Side-chain swaps in an antibody against a halobacterial output domain

Our target is a halobacterial output domain-containing protein from Natrialbaceae: MNTLINADDSSTAVTSAITADWDADTENTPVYAIVFAVAEAEGVDPVDLPPLYETIDPEALNDLLSSRDDSTVATVEFEYAGYAVTVSGEGTVTVRSDSP

We start from this antibody Fv, its heavy (H:) and light (L:) chains each numbered sequentially: VH: QVQLQQSGPRLVRPSQTLSLTCAISGDSRNPFFYAWSWIRQSPSRGLEWLGRTQYSSEWYNYYAVSVKSRITVNPDTSRNQFTLQLNSVTPEDTALYYCARSDIILQSPDALEYWGQGTLVTVSS VL: QSALTQPASVSGSPGQSITISCTGTSSDVGKLEKVSWYQQHPDKAPKVLLYDADYRLSGVSSRFSGSKSGNTASLTISGLQAEDQADYHCSSLDDDKNLVFGGGTKLTVL

Structure prediction before any mutation:
């Protein structure tokens, strides 16, 4: 899987990150947004992915990103199901293919 | 807060079909994130899982061997409900029936996190 | 007879630790796939405490912990309290992904 992407994505349609939004005020919490974005990247139903809790504590991640009143958390990064996942406190999830 | 509200008859005659409904309220999450189970409990058999339905590209049913010839679990996502039908009941089907929901995306189908209030069903003439 | 065997009863004193076992006795449940533990007080629905053997649900006291080795899973309750007096049930998935419950264990707090 090629993880290299164009530095200037405006010039080409490259195999790039899948992006999704999360919103603390709705049921689209960070953990659901992550699982659905990775499922989209892998081309499977979310139930066919490895459970997220095997990688990172979902409740802790939700609490960290959703409960901060003075949130200065810029990003959280981790690997899940072979993908590089970046989650911002500003409401985005980015999923990129991870290359060993 | 998620609540599961059960409804259905409390008395059913032998050989008839037992039908129970479980309605979900207080949660607007996508119903495809969950497995929807029925469980019963009696003094002689303890807790007995009967079956569940869950979605993976289509609805799949899993049924306990002891009842699989007689049971149907049906989702009704437009009404935010799911139902149990148990055919050809006998007095041995007398039990306290529960519906339950598990999160199959973040947890597992056996993690029955939310339960209905229970319905005591008596099968008798 | 249940394919998951639990002791019928266990007892302990406040402040002690107790362990409840759950053993798979047949080939299709002896793998103990996706073990869960439930607490049930009288006249109440069961409440799930743990799933996947040792993963504690949000809001469940850290006094509850689980483990699995071979064909046996264990629930340990540390710092035993009077409100822990209840029935405890284990469950597992069999080879067909059907859920199977153990026979249950009555915990008495002395």
């Amino acid at each position: 899987m090629n993880t290299l992407i164009n530095a200037d994505d405006s010039s080409t349609a490259v195999t790039s990150a899948i992006t999704a939004d999360w919103d603390a005020d709705t049921e689209n919490t960070p953990v659901y947004a992550i699982v659905f974005a990775v499922a989209e990247a892998e081309g499977v139903d979310p139930v066919d992915l490895p459970p997220l809790y095997e990688t990172i504590d979902p409740e802790a991640l939700n609490d960290l990103l959703s409960s901060r009143d003075d949130s200065t958390v810029a990003t959280v990064e981790f690997e899940y199901a072979g993908y590089a996942v970046t989650v911002s406190g500003e409401g985005t999830v980015t999923v990129r293919s991870d290359s060993p | 807060q998620v609540q599961l509200q059960q409804s259905g008859p409390r008395l059913v005659r032998p050989s008839q079909t037992l039908s129970l409904t479980c309605a979900i309220s207080g949660d607007s999450r996508n119903p495809f994130f969950y497995a929807w189970s029925w469980i019963r409990q009696s003094p002689s058999r303890g807790l007995e899982w009967l079956g569940r339905t869950q979605y993976s590209s289509e609805w799949y049913n899993y049924y306990a061997v002891s009842v699989k010839s007689r049971i149907t679990v049906n989702p009704d996502t437009s009404r935010n409900q799911f139902t149990l039908q148990l055919n050809s009941v006998t007095p041995e089907d007398t039990a306290l029936y529960y519906c339950a929901r598990s999160d199959i995306i973040l947890q597992s189908p056996d993690a029955l996190e939310y339960w209905g209030q229970g319905t005591l069903v008596t099968v008798s003439s | 007879q249940s394919a998951l065997t639990q002791p019928a009863s266990v007892s302990g004193s406040p402040g002690q630790s107790i362990t409840i076992s759950c053993t798979g006795t047949s080939s299709d449940v002896g793998k103990l796939e996706k073990v869960s533990w439930y607490q049930q007080h009288p006249d109440k629905a069961p409440k799930v405490l743990l799933y996947d053997a040792d993963y504690r649900l949000s809001g469940v006291s850290s006094r509850f912990s689980g483990s699995k080795s071979g064909n046996t899973a264990s629930l340990t309750i540390s710092g035993l309290q009077a409100e822990d007096q209840a029935d405890y049930h284990c469950s597992s998935l069999d080879d067909d992904k059907n859920l199977v419950f153990g026979g249950g264990t009555k915990l008495t707090v002395l």

The structures here are modeled rather than measured, so take every effect on binding as a prediction.

We begin with H:Y34V, in CDR-H1. Think of this swap as a downgrade to predicted binding. It trades a large aromatic ring for a small branched side chain, but neither version settles into a reliable pose, so the contacts cannot tell us why. The starting design remains the baseline, our best design so far.

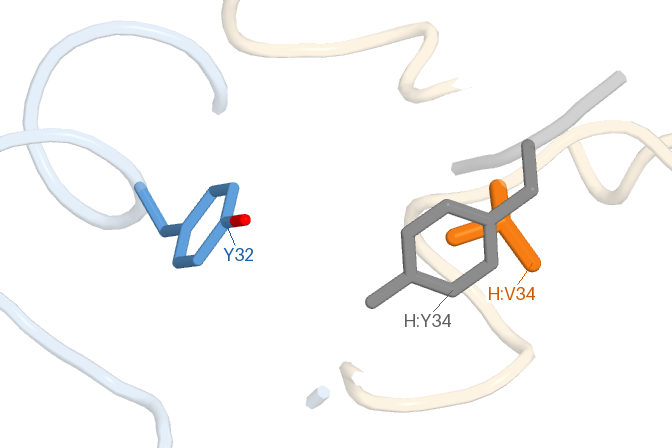
Here is H:Y34V near target Y32, with the old side chain gray, the new one orange and the target blue. Throughout, dashed lines are the polar contacts of just the one model drawn; the text counts only contacts that most of the models share.

Against the target, the H:Y55T mutant is predicted to perform on par with the baseline. The new threonine, in CDR-H2, only grazes target V47, and we have no trustworthy pose of the tyrosine for comparison. We keep the tyrosine.

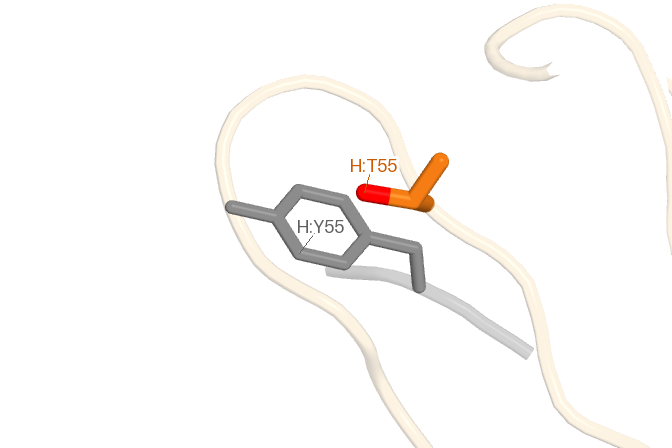
This is H:Y55T, with no target residue near enough to draw.

Now we pair H:Q107Y in CDR-H3 with L:N98R in CDR-L3. The bottom line is greatly improved predicted binding. Where the pose was uncertain, H:Y107 now rests against target Y53 and P58, while L:R98 finds no consistent partner. An aromatic ring suits tyrosine and proline neighbors, which makes the heavy-chain swap the likelier contributor, but the pair does not let us assign credit. Both swaps enter the baseline.

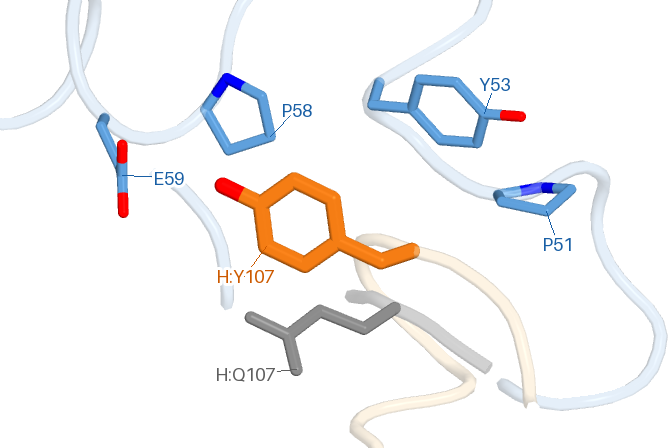
We see H:Q107Y among target P51, Y53, P58 and E59.

When H:Y107A and L:D52I are modeled together, the complex is strongly destabilized. Alanine loses the ring's contacts with target Y53 and P58. In CDR-L2, isoleucine lies against target P51 and Y53 but cannot make the aspartate's hydrogen bond to Y53. The backbone hydrogen bonds from H:I105 to target L52 and from H:L106 to target Y53 also disappear, suggesting that CDR-H3 loosens its hold. Either swap could be responsible, and we keep neither.

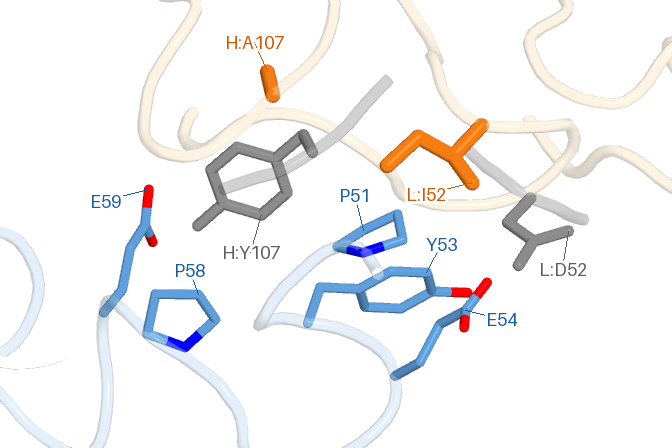
H:Y107A and L:D52I appear with target P51, Y53, E54, P58 and E59.

Predicted affinity after L:S58N stands level with that of the baseline. Both versions of this CDR-L2 residue touch target E59 and hydrogen-bond to it through their backbone, which may be why the side chain matters little. The serine stays.

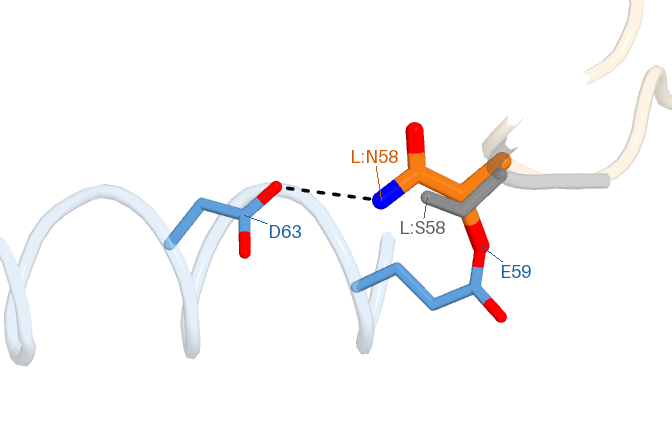
Here is L:S58N beside target E59 and D63.

Think of L:Y55R, also in CDR-L2, as a downgrade to computed binding. The tyrosine lies against target Y53 and D57 and hydrogen-bonds to D57. You might expect arginine to pair with that aspartate, yet it contacts only Y53, bonding to its backbone. The pose shifts too, and H:I105 loses touch with target P46. The ring's fit seems to matter more than an opposite charge, and the baseline is unchanged.

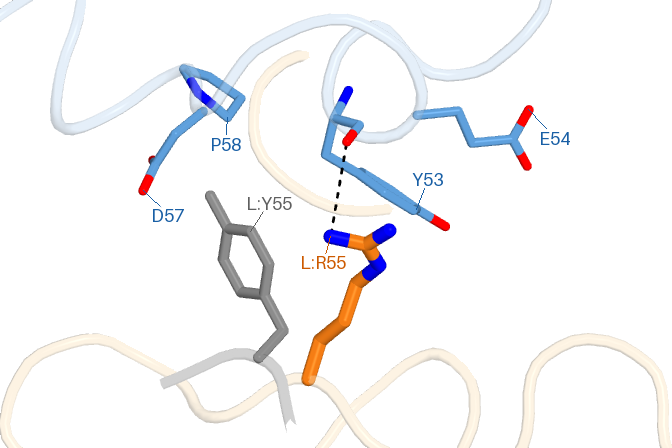
L:Y55R is drawn with target Y53, E54, D57 and P58.

Against the target, the mutant combining H:R29I and H:S56K is predicted to perform worse than the baseline. In CDR-H1, H:R29 hydrogen-bonds to the backbone of target E27 and leans on E27 and Y32, whereas isoleucine makes no lasting contact. In CDR-H2, lysine turns the serine's hydrogen bond with target D48 into a salt bridge and touches target V47. But the antibody moves, and H:I105 loses its backbone bond to target L52. A new salt bridge evidently does not guarantee a gain. This mutant cannot separate the two swaps, and we drop both.

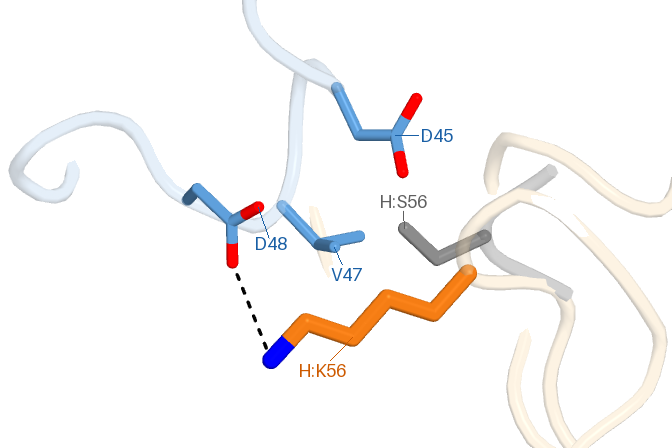
We see H:S56K near target D45, V47 and D48, with the old binder overlaid on the new pose.

The bottom line on L:Y55K is far poorer predicted binding. Lysine still touches target Y53 but gives up the tyrosine's contacts with target D57. The pose shifts, and H:I105 loses both its contact with target V47 and its backbone bond to target L52. Both flexible, positive replacements have now fallen short, suggesting that the rigid ring and its hydroxyl help position the antibody. The tyrosine stays.

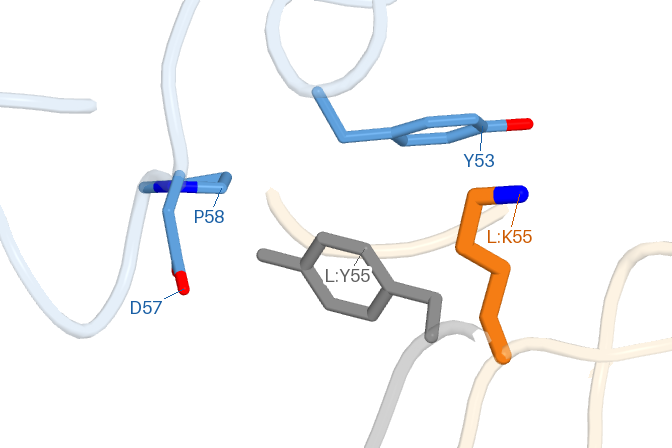
This is L:Y55K alongside target Y53, D57 and P58.

When H:I105L is modeled, the complex is stabilized. The isoleucine, in CDR-H3, nestles among target Y32, V35, P46 and V47 and forms a backbone hydrogen bond with target L52. Leucine keeps all of that and also reaches target F36, while nearby H:D103 gains contact with target Y32. The two side chains are the same size, so moving the branch outward probably fills this hydrophobic pocket better. This mutant becomes the baseline.

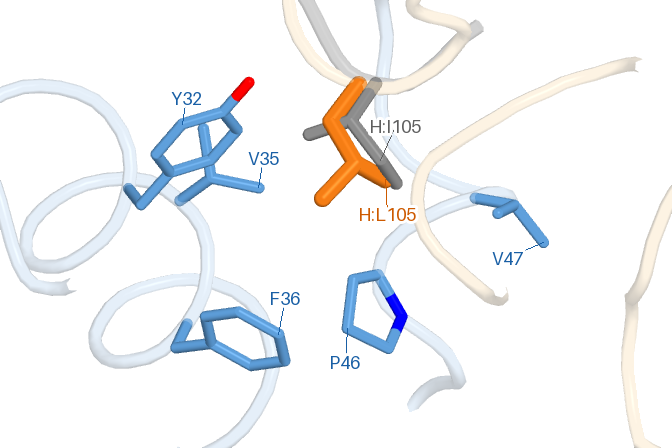
H:I105L appears among target Y32, V35, F36, P46 and V47.

Predicted affinity after H:F32R stands above that of the baseline. The phenylalanine, in CDR-H1, merely brushes target V47. Arginine forms a salt bridge with target D45, and neighboring H:F33 now settles against V47. We seem to have exchanged an underused ring for a well-placed charge, and we carry the swap forward.

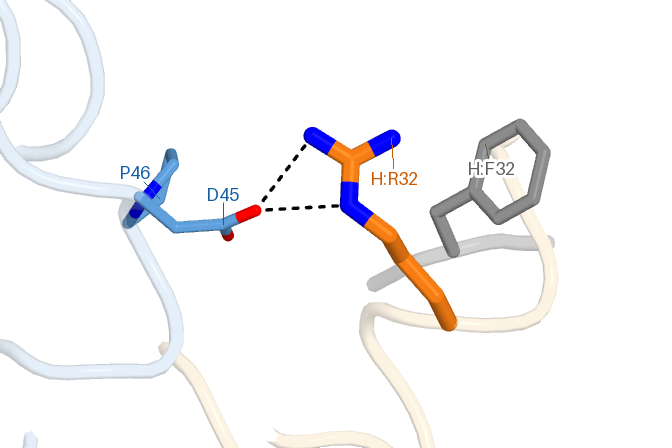
Here is H:F32R with target D45 and P46.

Think of H:I104L, in CDR-H3, as a neutral swap for predicted binding. Isoleucine sits against target V47, while leucine only skims target P51. Elsewhere, H:Y107 gains a hydrogen bond to target E59, as H:L106 loses one to target L52 and L:Y55 loses one to target D57. These changes may roughly offset each other. We retain the isoleucine.

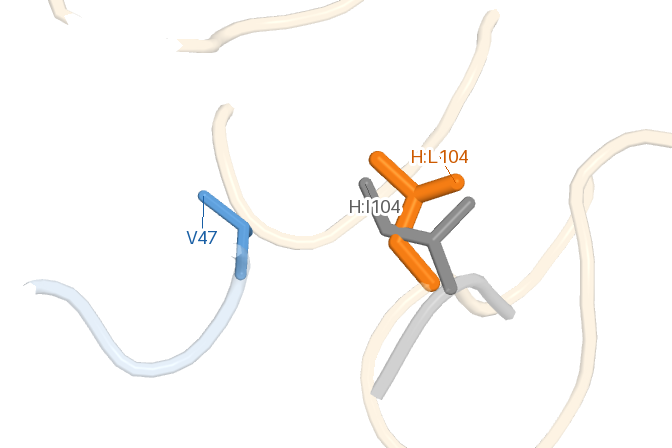
We see H:I104L next to target V47.

Against the target, the H:L105N mutant is predicted to perform far worse than the baseline. Asparagine preserves the backbone bond to target L52, but within the target's pocket it touches only V35, losing Y32, F36, P46 and V47. It is close to leucine in size, so the likely problem is a polar amide in hydrophobic surroundings. Leucine stays.

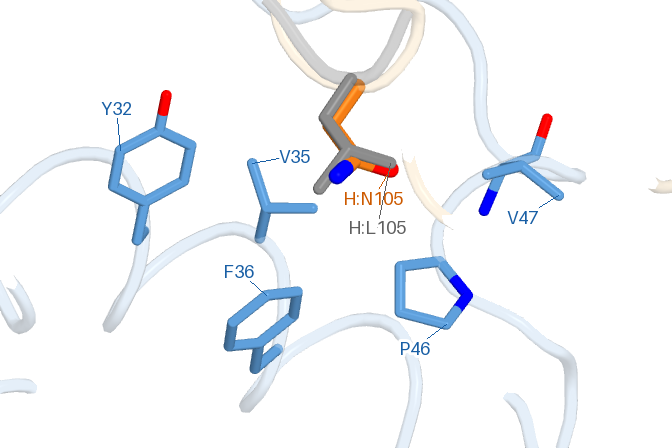
H:L105N is drawn with target Y32, V35, F36, P46 and V47.

Now we combine H:D103K in CDR-H3 with L:Y51W in the framework. The bottom line is much poorer computed binding. The aspartate hydrogen-bonds to target Y32 and the tyrosine rests on target Y53, while neither replacement holds on to anything in the target. The pose changes, and L:K34 loses its salt bridge with target E54. The reversed charge, the bulkier ring or both could be at fault, and we adopt neither swap.

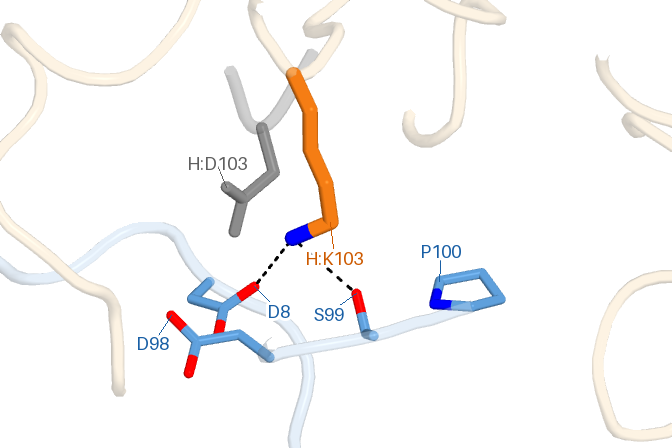
This is H:D103K with target D8, D98, S99 and P100, the old binder overlaid on the new pose.

When H:S56K is modeled alone, the stability of the complex is essentially unaffected. The serine's hydrogen bond to target D48 goes, and this time lysine finds no regular partner, so that bond appears dispensable. This also points toward H:R29I as the costly half of the earlier pair, although the baseline has changed since then. We keep the serine.

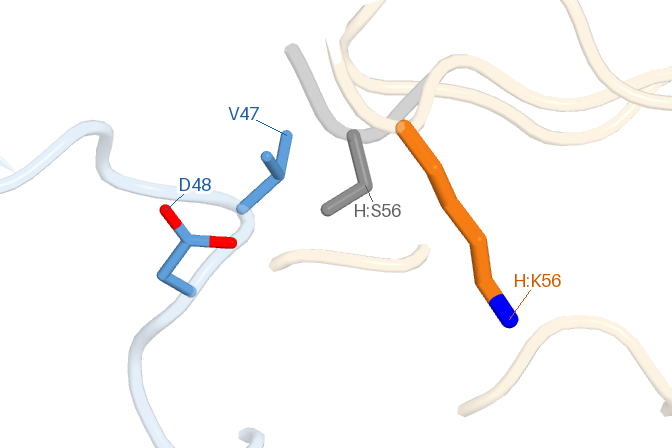
H:S56K appears beside target V47 and D48.

Expected affinity after H:S28G stands level with that of the baseline. The serine, in CDR-H1, hydrogen-bonds to target E27 through both backbone and side chain. Glycine keeps the backbone bond, which suggests that the hydroxyl adds little. The baseline stays as it is.

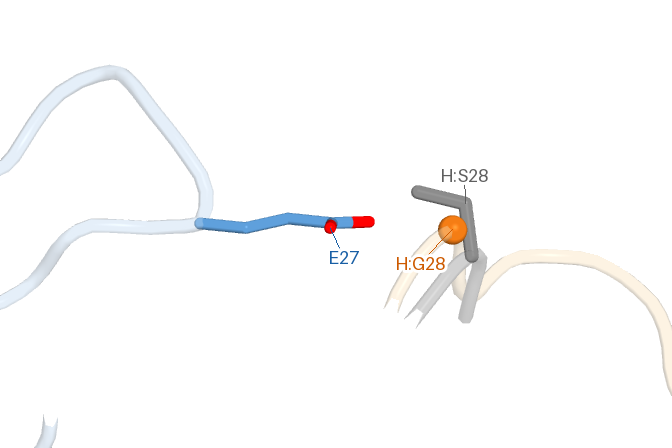
Here is H:S28G with target E27.

Our best design therefore carries H:F32R, H:I105L, H:Q107Y and L:N98R. It is predicted to bind far better than the starting antibody, and its interface is modeled with confidence.

Its sequence is: VH: QVQLQQSGPRLVRPSQTLSLTCAISGDSRNPRFYAWSWIRQSPSRGLEWLGRTQYSSEWYNYYAVSVKSRITVNPDTSRNQFTLQLNSVTPEDTALYYCARSDILLYSPDALEYWGQGTLVTVSS VL: QSALTQPASVSGSPGQSITISCTGTSSDVGKLEKVSWYQQHPDKAPKVLLYDADYRLSGVSSRFSGSKSGNTASLTISGLQAEDQADYHCSSLDDDKRLVFGGGTKLTVL

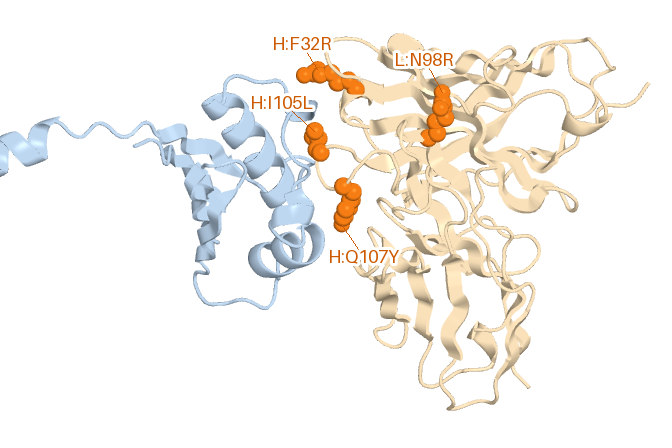
The whole final complex shows the target in pale blue and the binder in pale orange, with side chains that differ from the start as orange spheres.

So what does this target want from a binder? The predictions favor an interface centered on a hydrophobic CDR-H3. At H:105, leucine suits the pocket of target Y32, V35, F36, P46 and V47 better than isoleucine and far better than asparagine. H:L105 and H:L106 make backbone bonds along target L52 and Y53, and tyrosine at H:107 covers target Y53 and P58. The light chain surrounds that same Y53 with L:K34, L:Y51, L:D52 and L:Y55, and at L:55 the models prefer tyrosine, which also bonds to target D57.

Around this center, the predictions favor arginine at H:32, paired with target D45, and probably arginine at H:29, against target E27 and Y32. They tolerate the swaps tried at H:28, H:56, H:104 and L:58. They argue against a polar side chain at H:105 or a flexible positive one at L:55 and, on the less direct evidence of paired swaps, against disturbing H:D103, H:Y107, L:Y51 or L:D52. Although this site has many acidic residues, the models favor added positive charge where it reaches a partner and leaves the hydrophobic and aromatic contacts intact.